The target is the outer membrane lipoprotein carrier protein LolA from Alphaproteobacteria.

Target sequence: MTHFCRRLALAALLCLTTLPGPVSAQSLTDYFGAFVGRAEVRDTGEGLVETRDIDIEIGPFRRTGFRLRWTNVTLVDGRRDVPGVKRRVNEVIFEPHDGSRLFVEASVANLFQRQEEMSPLAGDPVRWAKLDENGMHVFSFAILEDGQYELQTYTRQLVDDGLELTFERVVDGEVLRRIDGWAVRAD

Starting binder: DIEEEYEREIEEALEEFFDALADTTDKVEITPVLKKLLEKLYKAEEKFKKKKKKKKKKKKKDD

The two are predicted to dock like this:
Amino acid sequence: MTHFCRRLALAALLCLTTLPGPVSAQSLTDYFGAFVGRAEVRDTGEGLVETRDIDIEIGPFRRTGFRLRWTNVTLVDGRRDVPGVKRRVNEVIFEPHDGSRLFVEASVANLFQRQEEMSPLAGDPVRWAKLDENGMHVFSFAILEDGQYELQTYTRQLVDDGLELTFERVVDGEVLRRIDGWAVRAD
Amino acid sequence: DIEEEYEREIEEALEEFFDALADTTDKVEITPVLKKLLEKLYKAEEKFKKKKKKKKKKKKKDD
Repeated sequence: MTHFCRRLALAALLCLTTLPGPVSAQSLTDYFGAFVGRAEVRDTGEGLVETRDIDIEIGPFRRTGFRLRWTNVTLVDGRRDVPGVKRRVNEVIFEPHDGSRLFVEASVANLFQRQEEMSPLAGDPVRWAKLDENGMHVFSFAILEDGQYELQTYTRQLVDDGLELTFERVVDGEVLRRIDGWAVRAD
Repeated sequence: DIEEEYEREIEEALEEFFDALADTTDKVEITPVLKKLLEKLYKAEEKFKKKKKKKKKKKKKDD
């Protein structure tokens, strides 16, 4: 009998401590800037397979959207400033969907009448983003040529002087790659 | 036409997908929302292929 009363009181106290008050997401404009970073790439079953640099640019797009650009820098002997270094640039433009909490990839194909090439069944990725107290979360879903489902998840969390970075590539529910890193504000 | 109907059905499926994601709490349960998107996409494709087949047979018969 006394154990029940103590457990119920402890559970109620824990419930009270776990009921959050309003937690505002970080503002989109807090993410704007240029960042220079480094990350470690780990493949499931192989462990660490690469250390690379990651440069990130986040900026406004039109009135309510943002542009996210990141450059993966394949290092040569740990260096990014020598011959043989390769850079792969990725860019996504996001606009709010009906509200400020969900962002979806803006279609630029409408300007050039290429919209029919944006079909998920043709392998075109579906991309969206959300901001919350845990960071900026970017998602890319694609149907691969072999029919498998790919979900890529990027998290960029604001910290004192930059970003903490995580990435996961999941195919049919199995994590195949993780990338963990950080970037410092460079502007 | 059948291409425009197909494109409209794809756009509608994506709109419903994003509407569902926007309504989800911070702990996003993406799998059920993705499954629903996939069902709608494959239904649209099946409908498109079926109508394209019927149009091809009709054109071949008339020629």

All structures, and all calls on whether binding rises, falls or holds, are computed rather than measured.

Round 1 makes L34->V and K35->R in the binder's second helix. L34 rests on target F141, while K35 has no stable partner. Against the parent sequence, the variant loses on predicted affinity and is dropped. V34 touches target F141 and Y149, and R35 grazes Y149. Binder L37 replaces L38 against F141, a rearrangement that does not clearly explain the loss.

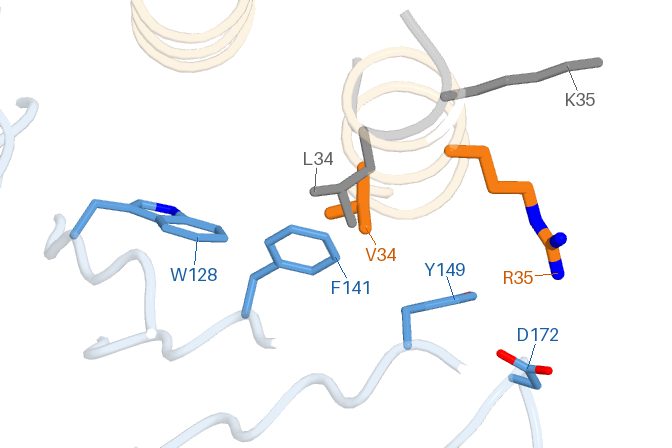
L34->V and K35->R near target F141 and Y149, with old side chains gray, new ones orange and target residues blue. These views use one predicted model apiece and draw its polar contacts as dashes; the text goes by what most predictions agree on, which may be fewer bonds.

Round 2 tries T24->E and V28->E. Loop residue T24 brushes target K130, and V28 makes no lasting contact. After these substitutions, the binder is expected to bind about as before, so the parent stays. E24 forms a backbone hydrogen bond to target K130 and E28 finds no partner, suggesting that neither carboxylate adds much.

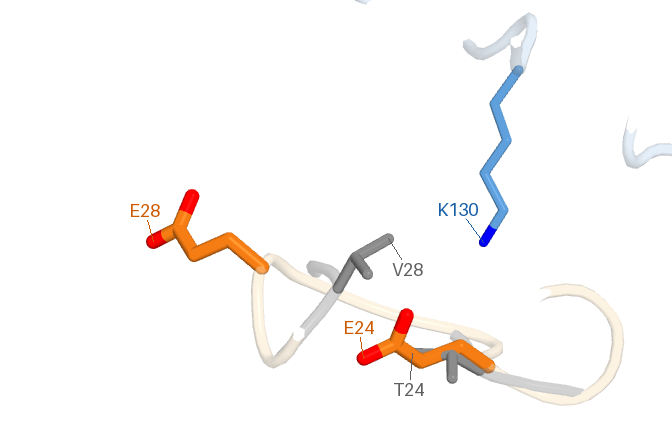
T24->E and V28->E, shown with target K130.

Round 3 introduces L41->M and Y42->F. Both original residues lie against target L121, and L41 also meets P120. The computed consequence for complex formation is a large loss. Those contacts persist and F42 adds target Y149, so the cause is unclear. Leucine's branched shape or tyrosine's hydroxyl may matter.

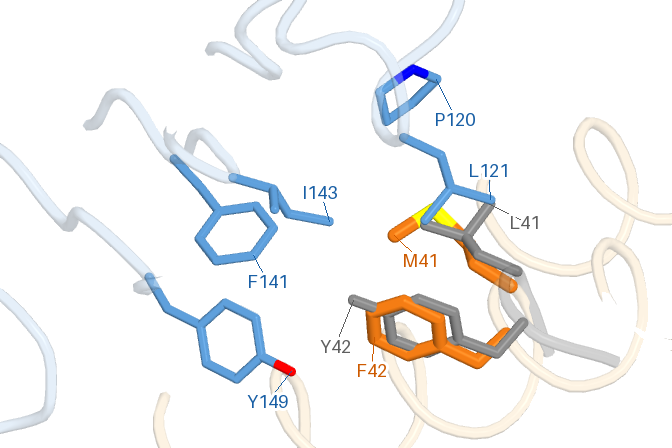
L41->M and Y42->F beside target P120, L121 and Y149.

Round 4 pairs F18->S with Y42->M. F18, in the first helix, nestles among target H97, L102, V104, V126 and W128, while Y42 touches target L121. The variant loses heavily to the parent sequence on predicted affinity. No reliable bound arrangement emerges. Serine probably cannot cover this broad, mostly hydrophobic patch, though M42 may share the blame.

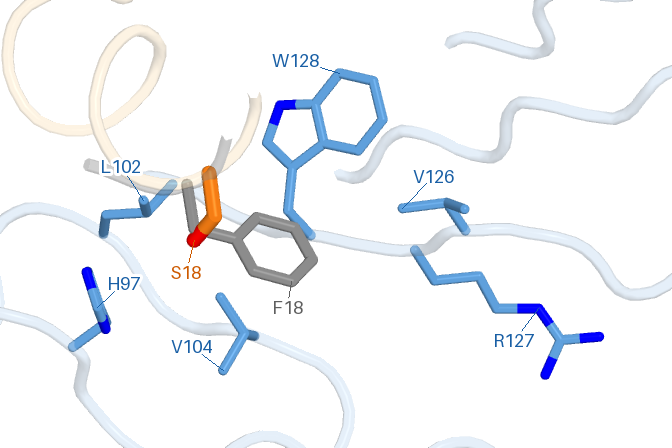
F18->S with target H97, L102, V104, V126 and W128.

Round 5 tests E15->S and E45->Y. E15 sits near the like charge of target D98, and E45 leans on target L121. With both changes, the binder is predicted to bind more loosely. S15 skims target H97 and Y45 stays on L121. Any relief of charge repulsion seems too small to help, and the contacts give no clear cause for the loss.

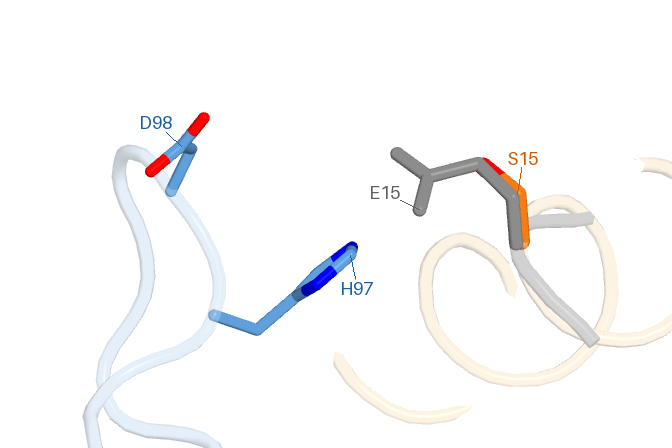
E15->S next to target H97 and D98.

Round 6 makes A22->P and L34->F, at residues touching target L102 and F141, respectively. The modelled effect on complex formation is a large loss. The binder shifts: P22 has no stable contact, and F34 meets target V126 and F141. Binder D23 forms a salt bridge with target K130, and binder T25 reaches target H137 and F139. Proline may distort the first helix, or the bulkier ring may displace the second.

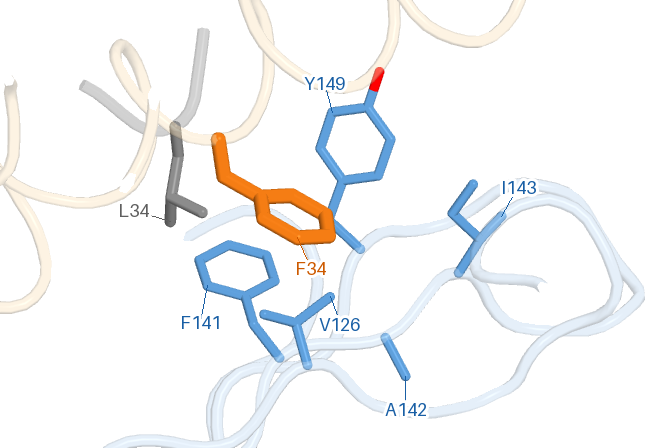
L34->F among target V126, F141, I143 and Y149.

Round 7 combines L34->V with L38->K. Both leucines touch target F141, and L38 also contacts I143 and Y149. The variant wins on predicted affinity and becomes the parent sequence. V34 sits on target F141 and Y149, while K38 lies along target I143 and hydrogen-bonds to the G147 backbone. Binder E11, K35 and L37 pick up target F112, Y149 and F141, respectively, while binder D19 loses target H97 and A22 leaves target L102. Lysine plausibly suits this spot by offering both a greasy stem and a polar tip. V34 also appears in the round 1 loss, which points toward K38 without isolating it.

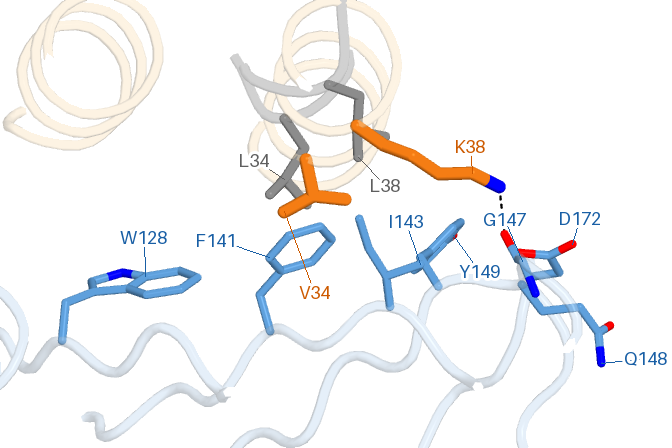
L38->K and L34->V with target F141, I143, G147 and Y149.

Round 8 applies K35->M and L37->Q, where the parent contacts target Y149 and F141, respectively. Afterward, the binder is expected to hold more loosely. Both new residues keep those partners and binder F17 gains F141, but binder F18 loses target F112 and W128. A polar amide may suit the F141 ring poorly, although M35 could also contribute.

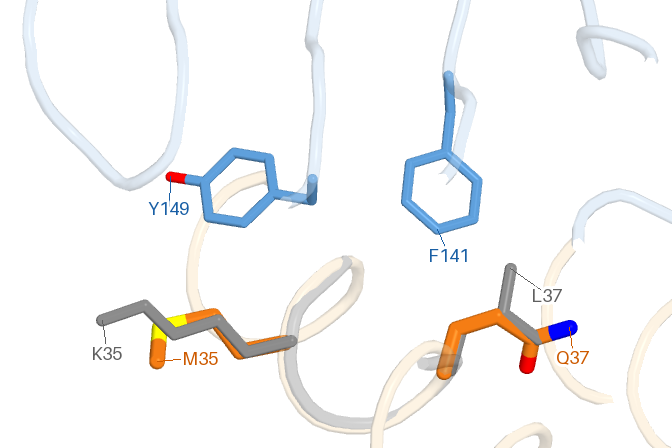
L37->Q and K35->M beside target F141 and Y149.

Round 9 tries E15->S and A22->Y. E15 neighbors target D98, and A22 makes a backbone hydrogen bond to target K130. The computed result for complex formation is essentially no difference, and the parent stays. S15 grazes target F112, while Y22 adds target S100 and keeps the hydrogen bond, which presumably needs no particular side chain.

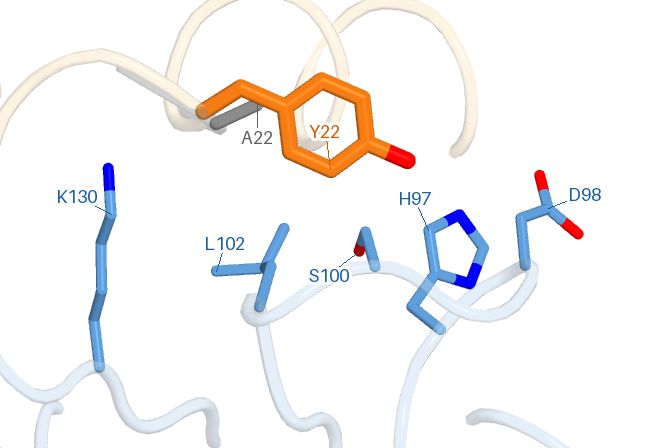
A22->Y near target S100, L102 and K130.

Round 10 makes E15->D and K38->G. E15 lies near target D98, and K38 engages target I143 and G147. Against the parent sequence, the variant loses badly on predicted affinity. D15 has no steady partner, G38 only skims target F141, I143 and Y149, and the first helix leaves target F112. Glycine removes the side chain's packing and hydrogen bond and may weaken the helix, making it the likelier cause.

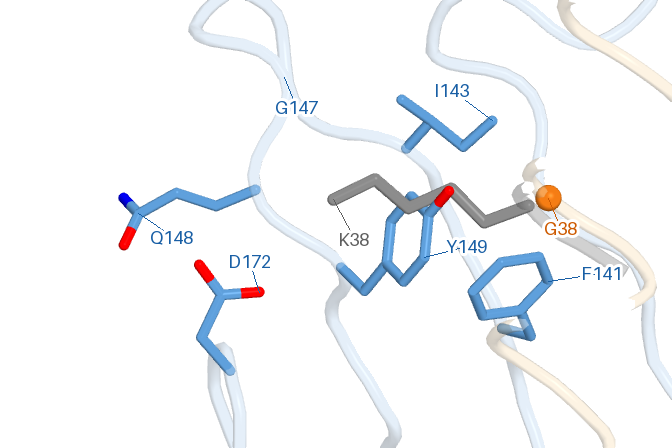
K38->G with target F141, I143, G147 and Y149.

Round 11 introduces Y6->W and A22->Q. Y6 lightly touches target L121, and A22 has its backbone bond to target K130. After both substitutions, the binder is predicted to bind much as before, and neither is kept. Q22 preserves that bond, and binder E15 hydrogen-bonds to target H97. Target F112 now meets binder W6, E7 and I10 instead of L14 and F18, perhaps an even trade.

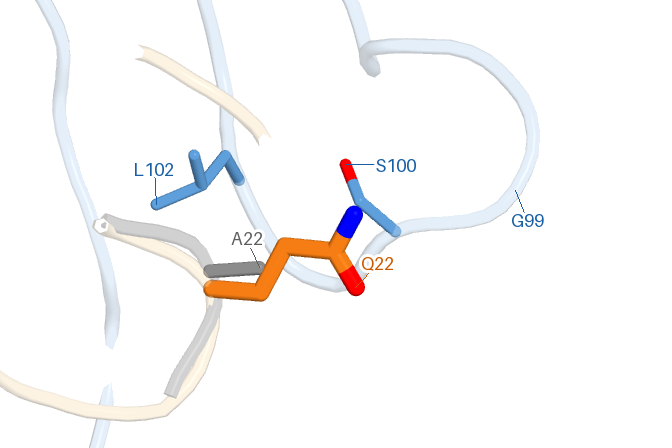
A22->Q beside target G99, S100 and L102.

Round 12 tests E15->W and Y42->M. E15 is close to target D98, while Y42 rests on target L121 and I143. The predicted consequence for complex formation is a loss. W15 settles against target H97, but M42 makes only glancing contact with target L121, I143 and G147. Weaker packing at position 42 is a plausible reason, though W15 cannot be cleared.

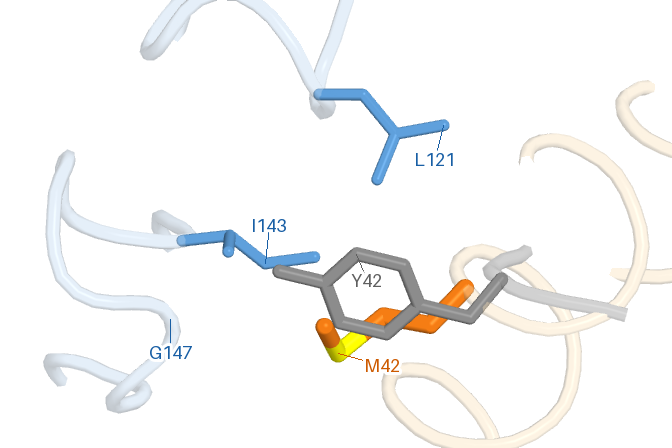
Y42->M near target L121, I143 and G147.

Round 13 pairs L41->Y with E45->R. L41 contacts target P120 and L121, and E45 shares L121. The variant trails the parent sequence on computed affinity. The new residues keep the same partners, but binder L14 and F18 lose target F112, and F18 also loses target V108. Larger side chains here may alter how the first helix sits.

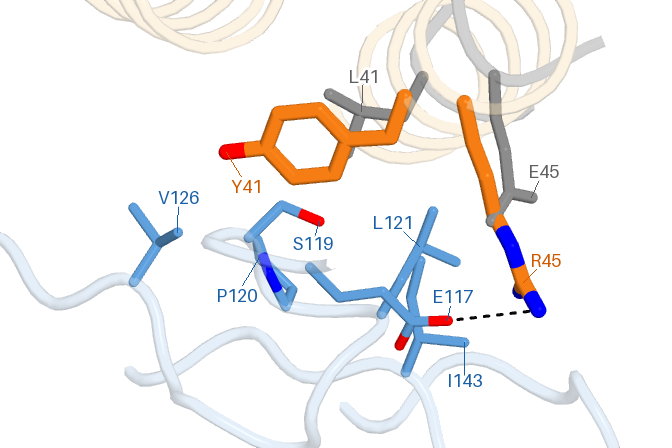
L41->Y and E45->R around target P120 and L121.

Round 14 makes E11->D and L14->K. Both original residues touch target F112, and L14 also reaches V126. With these substitutions, the binder is expected to bind far more loosely. D11 has no lasting contact, and binder F18 loses target V108 and F112. K14 stays on target V126 and hydrogen-bonds to the M118 backbone, which may not repay the cost of placing a charge on a hydrophobic surface.

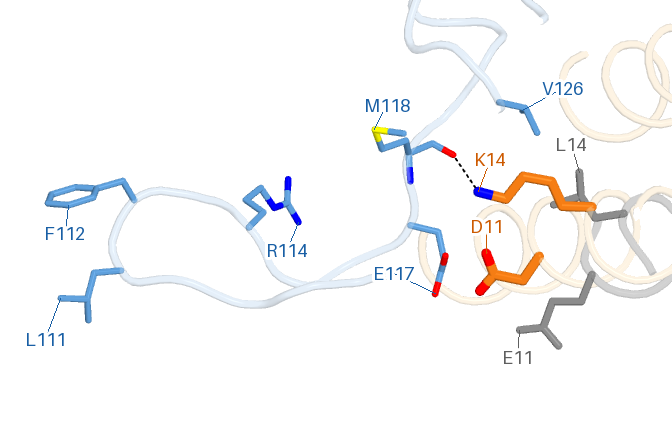
L14->K and E11->D with target F112, M118 and V126.

Round 15 tries L37->Y and K53->R. L37 lies on target F141, and K53 has no stable target contact. The computed effect on complex formation is a gain, and both substitutions are kept. Y37 remains on F141, while R53 finds no partner. Binder F17 takes over target V126 from L14, and binder E11 and L14 release target F112. Aromatic packing between Y37 and F141 is the likelier explanation, though the two changes are not separated.

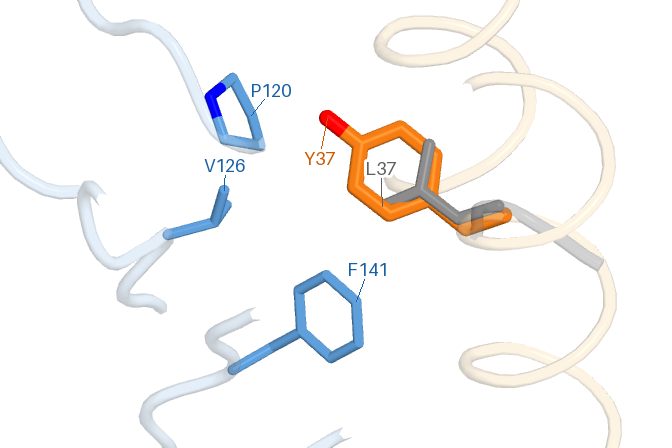
L37->Y near target P120, V126 and F141.

The best design overall carries L34->V, L37->Y, L38->K and K53->R. It has a confidently modelled interface and is predicted to bind better than the starting binder.

Final binder: DIEEEYEREIEEALEEFFDALADTTDKVEITPVVKKYKEKLYKAEEKFKKKKRKKKKKKKKDD

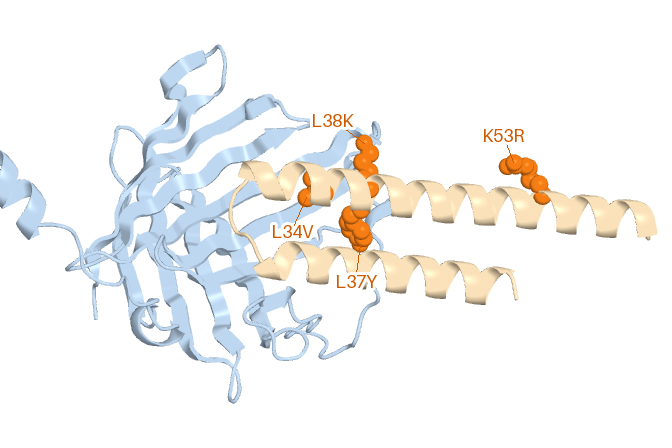
The whole final complex, with the target pale blue, the binder pale orange and the side chains from L34->V, L37->Y, L38->K and K53->R as orange spheres.

The predictions favor a binder that presents hydrophobic faces from both helices to LolA. On the first, F17, F18 and L21 cover the target patch of L102, V104, V126 and W128, with L14 against target M118. On the second, I30 meets target F139, and a compact V34 and an aromatic Y37 share target F141. Position 38 fares best with lysine, which can rest on target I143 while reaching the G147 backbone. Around target L121, binder L41, Y42 and E45 are best retained, since every variant altering them falls behind. Polar contacts complete the model, from binder T25 to target D132 and binder K27 to target E168, though neither is tested.

The predictions disfavor variants with serine at binder position 18, lysine at 14, glutamine at 37, glycine at 38, or proline at 22 alongside phenylalanine at 34, with the caution that each comes from a paired change. They show no clear reward for removing the charge at 15, enlarging residue 22 or adding contacts with target F112.